Substitutions in a minibinder against a bacterial outer membrane beta-barrel protein

The target is a bacterial outer membrane protein beta-barrel domain-containing protein.

Target sequence: MKKLAVLVCLLAVATMASAQGKMSLGGNVGIYLPMGDFGDVANTGFGILPQFEYQMKPNLNLTGTVGYVSFGGESGTLYGMNYEYSYSDMPILVGAKYFFGEGKMKPYAMAKTGLHMFKAEATVGGFSASASETYFGIDAGVGFEMPMGEKMNLDVAGGFESIFSEGESSNSLVISAGIKYFLK

Starting minibinder sequence: MKIYKKVKEYVVLALLLMDKVNKKNDDDDDDDDDRDKIKKLIKAFKQLAKEVFGGKDVDVSVN

Here is the predicted structure of the unmutated complex.
């Protein structure tokens, strides 16, 4: 099953690469603000999120996003021993952006879904341990793109992310900004 | 997400384990090889991490 899923993803990427003239590649930075019960246990996250887009229709782009989000951690000393722990997330998301309006500034709505590989690391008294776990999540939000040159747009967005595990959800507000470069 | 709670639990239990080990070393005058003591400690931390995180994707190392 996993090998078939990987093969399908590779074929999809190859198909997208052959569709010249409607593709763009972006890079965004994001701030992740945990909310509710998740906000009581998690730090603010900061991420880098490369994104590939394919213009399926004039106002509809499909997106593929991968990222790395660091939530930092905590450290201290107890019983004369140092401790430290931290978290990170590596999302792999697919989605769409739907654009409104006819002006220079192009507002959009977006939705994304996919997998989040979370990793936690801890060090106590010189001994390190790490564990990882993969969760399903969805993002939804709004943003806008604005021309920055011949082949580049500014991309600014705000949205909401829910990551699901065992009947619970972990929710965050996400604010991002970056650039998108058109591939001709 | 459970992984946030699990890592905090691991840190607390690991600190308690080290405190217990340090107190035992203060009382114990045996001639055990220092290498053997480190191996036992690595095994204890591996077992603790396995119990707390409960998964196959657990790794323990010494820095």
């Amino acid at each position: 099953m996993k090998k078939l899923a990987v093969l399908v993803c590779l074929l999809a990427v190859a198909t997208m690469a052959s569709a010249q003239g409607k593709m763009s590649l972006g890079g965004n930075v994001g701030i992740y603000l945990p909310m509710g019960d998740f906000g009581d246990v998690a730090n603010t996250g900061f991420g880098i999120l490369p994104q590939f887009e394919y213009q399926m229709k004039p106002n509809l782009n499909l997106t593929g996003t991968v990222g790395y989000v660091s939530f930092g951690g905590e450290s201290g000393t107890l019983y004369g021993m140092n401790y430290e722990y931290s978290y990170s997330d590596m999302p792999i998301l697919v989605g769409a952006k739907y654009f409104f309006g006819e002006g220079k500034m192009k507002p959009y709505a977006m939705a994304k879904t996919g997998l989040h590989m979370f990793k936690a690391e801890a060090t106590v008294g010189g001994f390190s341990a790490s564990a990882s776990e993969t969760y399903f999540g969805i993002d939804a939000g709004v943003g806008f793109e604005m021309p920055m040159g011949e082949k580049m747009n500014l991309d600014v967005a705000g949205g909401f992310e829910s990551i699901f595990s065992e009947g619970e959800s972990s929710n965050s507000l996400v604010i991002s900004a970056g650039i998108k470069y058109f591939l001709k | 997400m459970k992984i946030y709670k699990k890592v905090k639990e691991y840190v607390v239990l690991a600190l308690l384990l080290m405190d217990k080990v340090n107190k035992k070393n203060d009382d114990d005058d045996d001639d055990d090889d220092d290498r053997d003591k480190i191996k036992k400690l690595i095994k204890a931390f591996k077992q603790l991490a396995k119990e707390v995180f409960g998964g196959k994707d657990v790794d323990v190392s010494v820095n």

Nothing was measured in the laboratory; all structures and effects on binding are computed predictions.

With L41M and D59K, affinity for the target will probably stay about the same. The first puts a more flexible hydrophobic side chain in the binder's second helix, and the second reverses a charge on its strand. Neither this variant nor the starting design is placed reliably on the target, so contacts cannot be compared. The starting design remains the reference, the design on which the next variant is built.

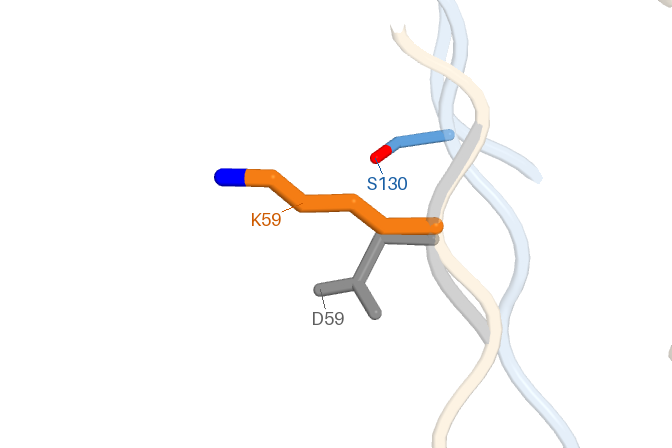
D59K is shown with target Ser130, with the old side chain in gray, the new one in orange and the target in blue. In every panel, a dashed line is a polar contact in that particular model; the text counts only contacts that most of the models share.

Following K2P, A14F and F45M, predicted affinity decreases relative to the reference. Proline restricts the binder's N-terminal loop, phenylalanine adds bulk to the first helix, and methionine replaces an aromatic ring in the second. Without a dependable pose, contacts do not explain the decline.

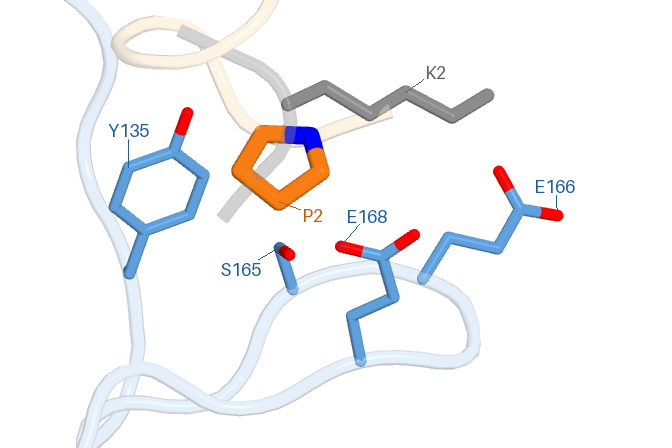
K2P is shown with target Tyr135, Ser165, Glu166 and Glu168.

The variant with Y4F, A14G and V58A should bind about as well as the reference. It removes a hydroxyl and a methyl group from the binder's first helix and shortens a side chain on the strand. Its placement remains uncertain, and the substitutions are not kept.

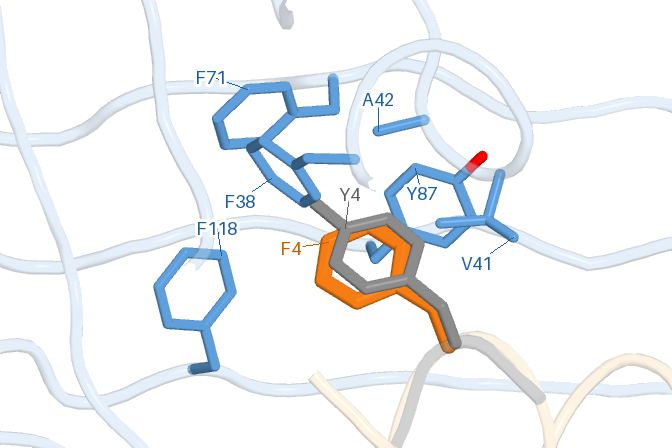
Y4F is shown with target Phe38, Val41, Tyr87 and Phe118.

Together, M18R and F45L are likely detrimental to binding. Arginine brings charge to a hydrophobic position in the binder's first helix, and leucine replaces the ring in the second. This again pairs the loss of binder Phe45 with a poorer result, although no reliable pose shows whether that ring is responsible. The reference is unchanged.

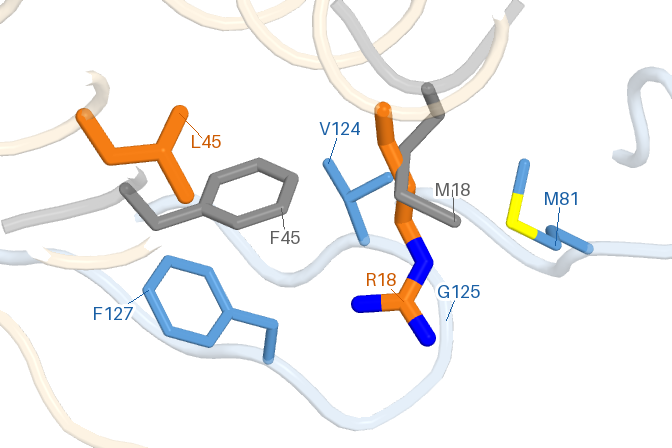
M18R and F45L are shown with target Met81, Val124, Gly125 and Phe127.

With K8M, D57Q and V60L, affinity will probably decrease. The binder loses a positive charge in its first helix and a negative charge in the loop before the strand, while a strand side chain grows. No binding mode emerges to explain the result, and the variant is dropped.

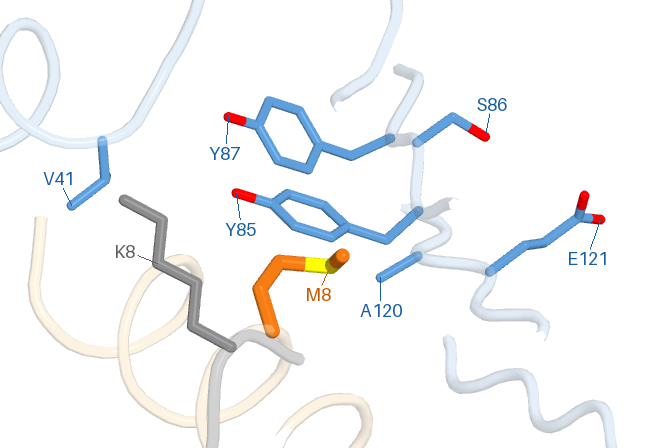
K8M is shown with target Val41, Tyr85, Tyr87 and Glu121.

Computed affinity following I3F and F45V falls below that of the reference. An aromatic ring is added to the binder's first helix and removed from its second. Valine is smaller than phenylalanine and less suited to a helix, so it might disturb the fold, but there are no trustworthy contacts to support this. The starting design is retained.

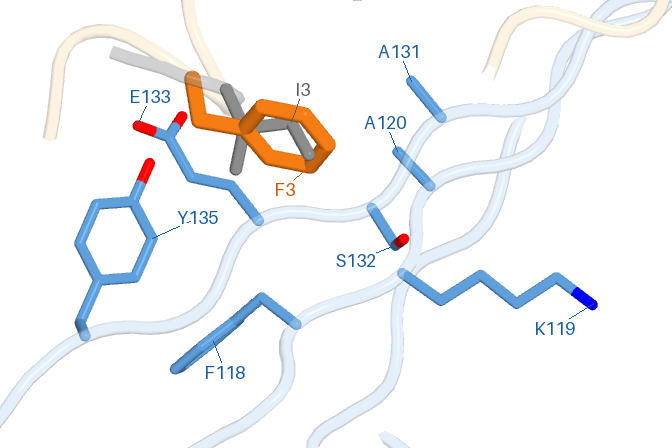
I3F is shown with target Phe118, Lys119, Ala120, Ala131 and Tyr135.

The variant with K2H, L16K and S61H should bind more tightly than the reference. The binder now adopts a well-defined pose. In its N-terminal loop, His2 lies against target Phe118, Tyr135 and Ser165 and makes a backbone hydrogen bond to Glu168. On its strand, His61 rests on target Ser128 and pairs with it backbone to backbone, as neighboring strands do in a sheet. Binder Lys16, in the first helix, only grazes target Tyr79. The histidines may help secure the two ends of the binder, but the three effects cannot be separated. This variant becomes the reference.

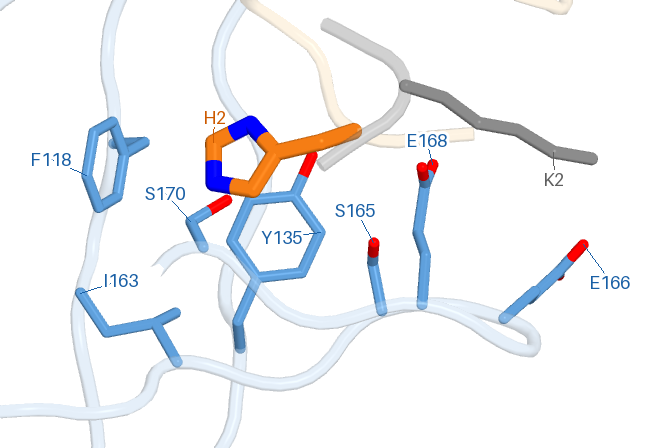
K2H is shown with target Phe118, Tyr135, Ser165 and Glu168.

The combination of Y4L, K16Q and F53T is likely very detrimental to binding. In the reference, binder Tyr4 reaches from the first helix to target Phe38, Val41, Tyr87 and Ser170, and binder Phe53 in the second helix covers target Ala131. The variant has no reliable pose. Removing two broad aromatic surfaces is a more plausible cause than changing binder Lys16, whose contact with target Tyr79 is marginal. The reference stands.

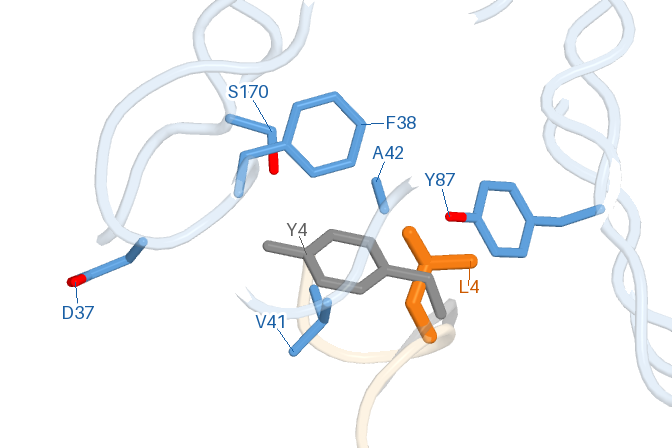
Y4L is shown with target Phe38, Val41, Tyr87 and Ser170.

With L15S, L41S and F53I, affinity will probably drop. Binder Leu15 in the first helix occupies a hydrophobic patch formed by target Leu78, Tyr79, Met81, Tyr83 and Val124. In the second helix, Leu41 meets target Phe127 and Phe53 meets target Ala131. Small, polar serines are poor replacements on such surfaces, and isoleucine lacks the flat face of a ring, which may explain why the defined pose disappears. None is carried forward.

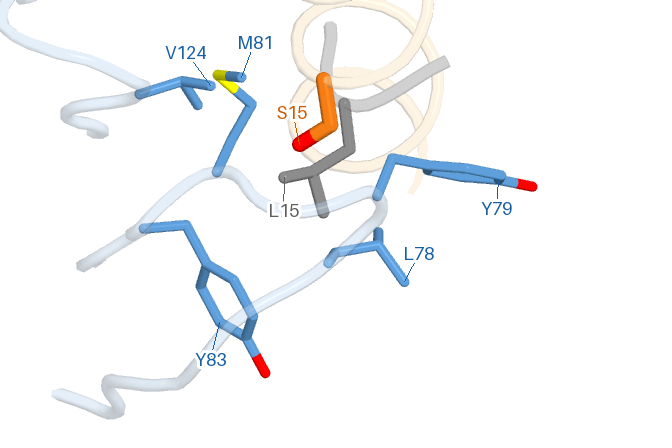
L15S is shown with target Leu78, Tyr79, Met81, Tyr83 and Val124.

Following V11A and L15P, modelled affinity is lower than that of the reference. Binder Val11 contacts target Tyr83, Tyr85 and Val124, one helical turn from binder Leu15 and its hydrophobic patch. Alanine offers less surface, and proline both removes the leucine side chain and interrupts helical hydrogen bonding. Either could account for the uncertain placement of this variant, which is discarded.

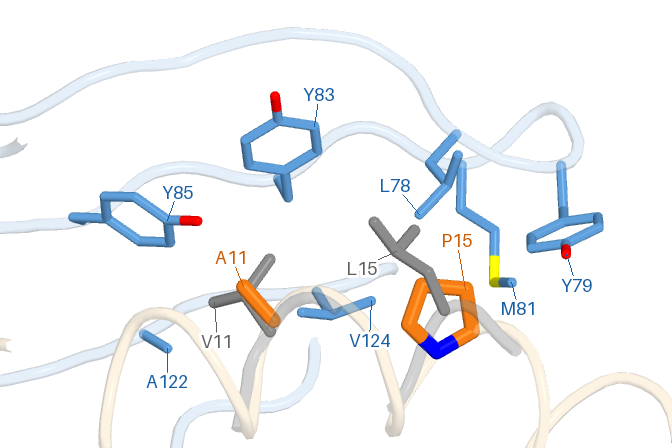
V11A and L15P are shown with target Leu78, Tyr79, Met81, Tyr83, Tyr85 and Val124.

The variant with H2F, D57N and D59E should bind far more tightly than the reference. Binder Phe2 keeps the histidine's contacts with target Tyr135 and Ser165, gives up Phe118 and the backbone bond to Glu168, and now packs against Ile163, Phe164, Glu168, Ser169 and Ser170. Binder Met1 gains a backbone hydrogen bond to target Ser165. Binder Asn57 and Glu59 preserve the pairing with target Ser132 and Ser130, which uses only backbone atoms.

Some packing is lost, as binder Tyr4, Lys5 and Val7 no longer rest on target Val41, Glu168 and Tyr87, respectively. The broader fit of a larger, nonpolar ring at position 2 is the likeliest source of the predicted gain, although it is not tested alone. All three substitutions enter the reference.

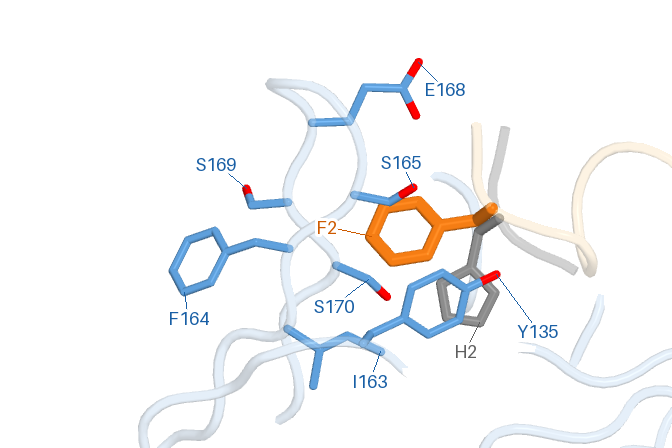
H2F is shown with target Tyr135, Ile163, Phe164, Ser165, Glu168 and Ser170.

Relative to this reference, A14P and V60F are likely highly detrimental to binding. Binder Ala14 sits against target Val124, and binder Val60 against target Ala129. Proline may distort the first helix, while phenylalanine may be too bulky where the strand lies close to the target. The variant cannot be placed with confidence and is not kept.

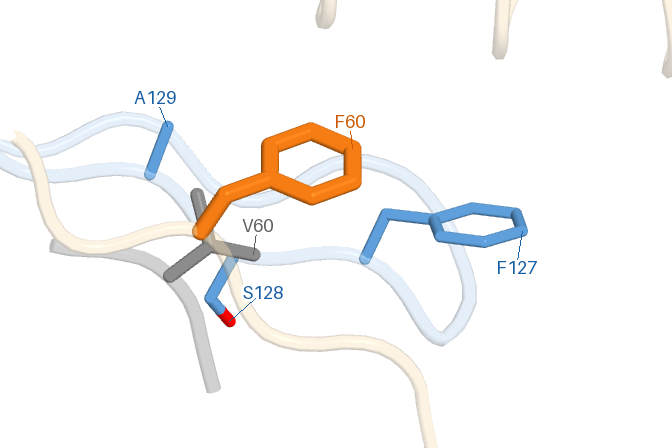
V60F is shown with target Phe127, Ser128 and Ala129.

With F2Y, M18E and E59Y, affinity will probably fall sharply. Binder Tyr2 retains most of the phenylalanine's packing, except on target Ile163, and finds hydrogen bonds to the target backbone at Ile163, Ser165 and Glu168 through Ser170. Binder Glu18 still touches target Met81, but sets a charge against that nonpolar side chain. Binder Tyr59 keeps the backbone pairing with target Ser130.

Elsewhere, binder Met1 loses its bond to target Ser165, and binder Ile3 leaves target Phe118 and Lys119. Binder Lys6 gains a salt bridge with target Glu133, while binder Val7 and Lys8 pick up target Ala120 and Val41. Stripping water from the new hydroxyl or carboxylate may cost more than these added contacts return. The reference is retained.

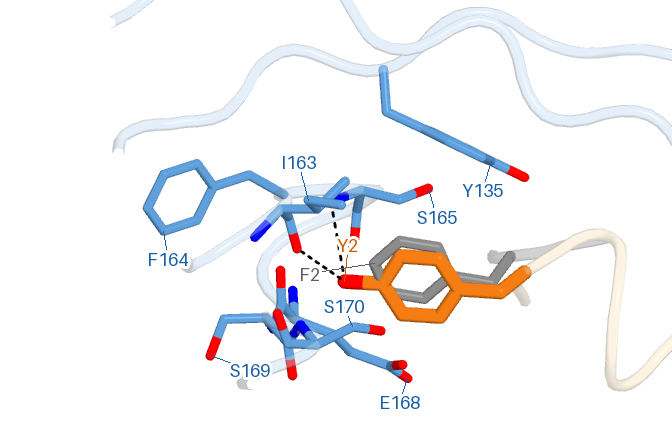
F2Y is shown with target Tyr135, Ile163, Ser165, Glu168, Ser169 and Ser170.

Following G55S and N63T, predicted affinity increases over the reference. Binder Gly55, in the loop before the strand, has no persistent target contact, whereas Ser55 hydrogen-bonds to the backbone of target Ser132 and touches Glu133. At the binder's C-terminus, Thr63 keeps the backbone pairing with target Gly126 and exchanges the asparagine's bond to Ser128 for another to the Gly126 backbone. Binder Ile3 also gains contact with target Glu133. Short hydroxyl side chains may thus fasten both ends of the paired strand. Both substitutions are carried into the reference.

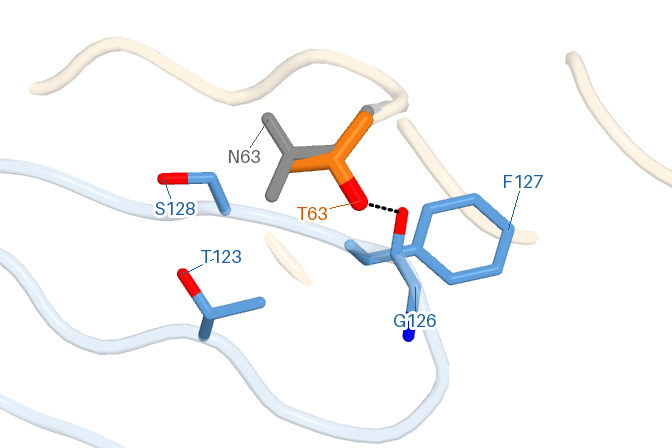
N63T is shown with target Thr123, Gly126, Phe127 and Ser128.

The variant with F2V, K5Y and S55L should bind far less tightly than the reference. Binder Val2 only brushes target Tyr135, Ser165 and Glu168. In the first helix, Tyr5 touches target Val41 but forfeits the lysine's salt bridges with Asp37 and Glu168. Binder Leu55 keeps neither of the serine's contacts. Binder Met1 shifts onto target Phe38, Phe118 and Tyr135, losing its backbone bonds to Ser165 and Glu166, and binder Ile3 leaves target Lys119. Reduced packing, charge pairing and hydrogen bonding may all contribute, and the variant is set aside.

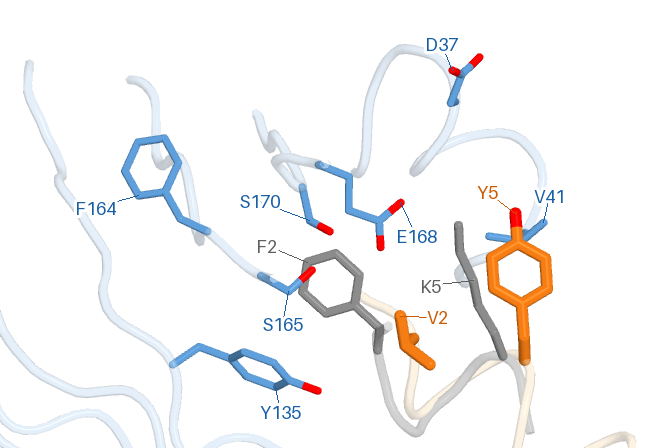
F2V and K5Y are shown with target Asp37, Val41, Tyr135, Ser165 and Glu168.

The best design overall carries K2F, L16K, G55S, D57N, D59E, S61H and N63T. It has a confidently modelled interface and is predicted to bind far better than the start.

Final sequence: MFIYKKVKEYVVLALKLMDKVNKKNDDDDDDDDDRDKIKKLIKAFKQLAKEVFGSKNVEVHVT

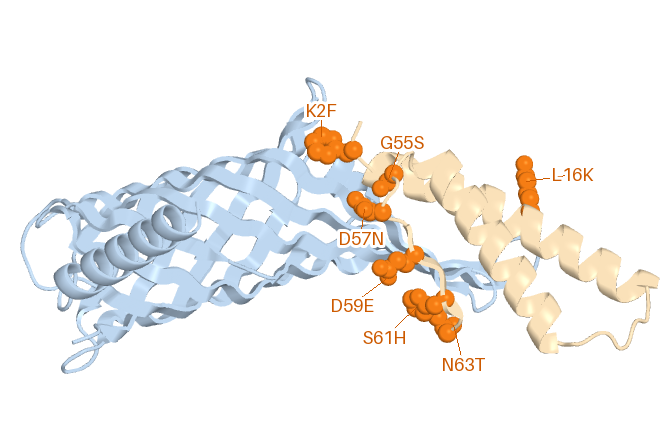
The final complex is shown with the target in pale blue, the binder in pale orange and the side chains that differ from the start as orange spheres.

The predictions favor a nonpolar aromatic ring at binder position 2, against target Tyr135 and the segment from Ile163 to Ser170. Variants with histidine, tyrosine or valine there fare much worse than their phenylalanine counterparts, though each includes other changes. Along the first helix, the favored arrangement has an aromatic Tyr4 against target Phe38 and Tyr87, a positive Lys5 paired with target Asp37 and Glu168, and hydrophobic Val11, Ala14, Leu15 and Met18 over the target patch around Met81, Tyr83 and Val124. In the second helix, hydrophobic Leu41, Ile42 and Phe45 cover target Phe127, and Phe53 meets target Ala131.

The predictions also favor backbone pairing of binder positions 57, 59, 61 and 63 with target Ser132, Ser130, Ser128 and Gly126, flanked by small hydroxyl side chains at binder positions 55 and 63. With the same caveat about combined substitutions, they argue against proline in the first helix, a bulky ring at position 60, and smaller or more polar residues at the hydrophobic contacts.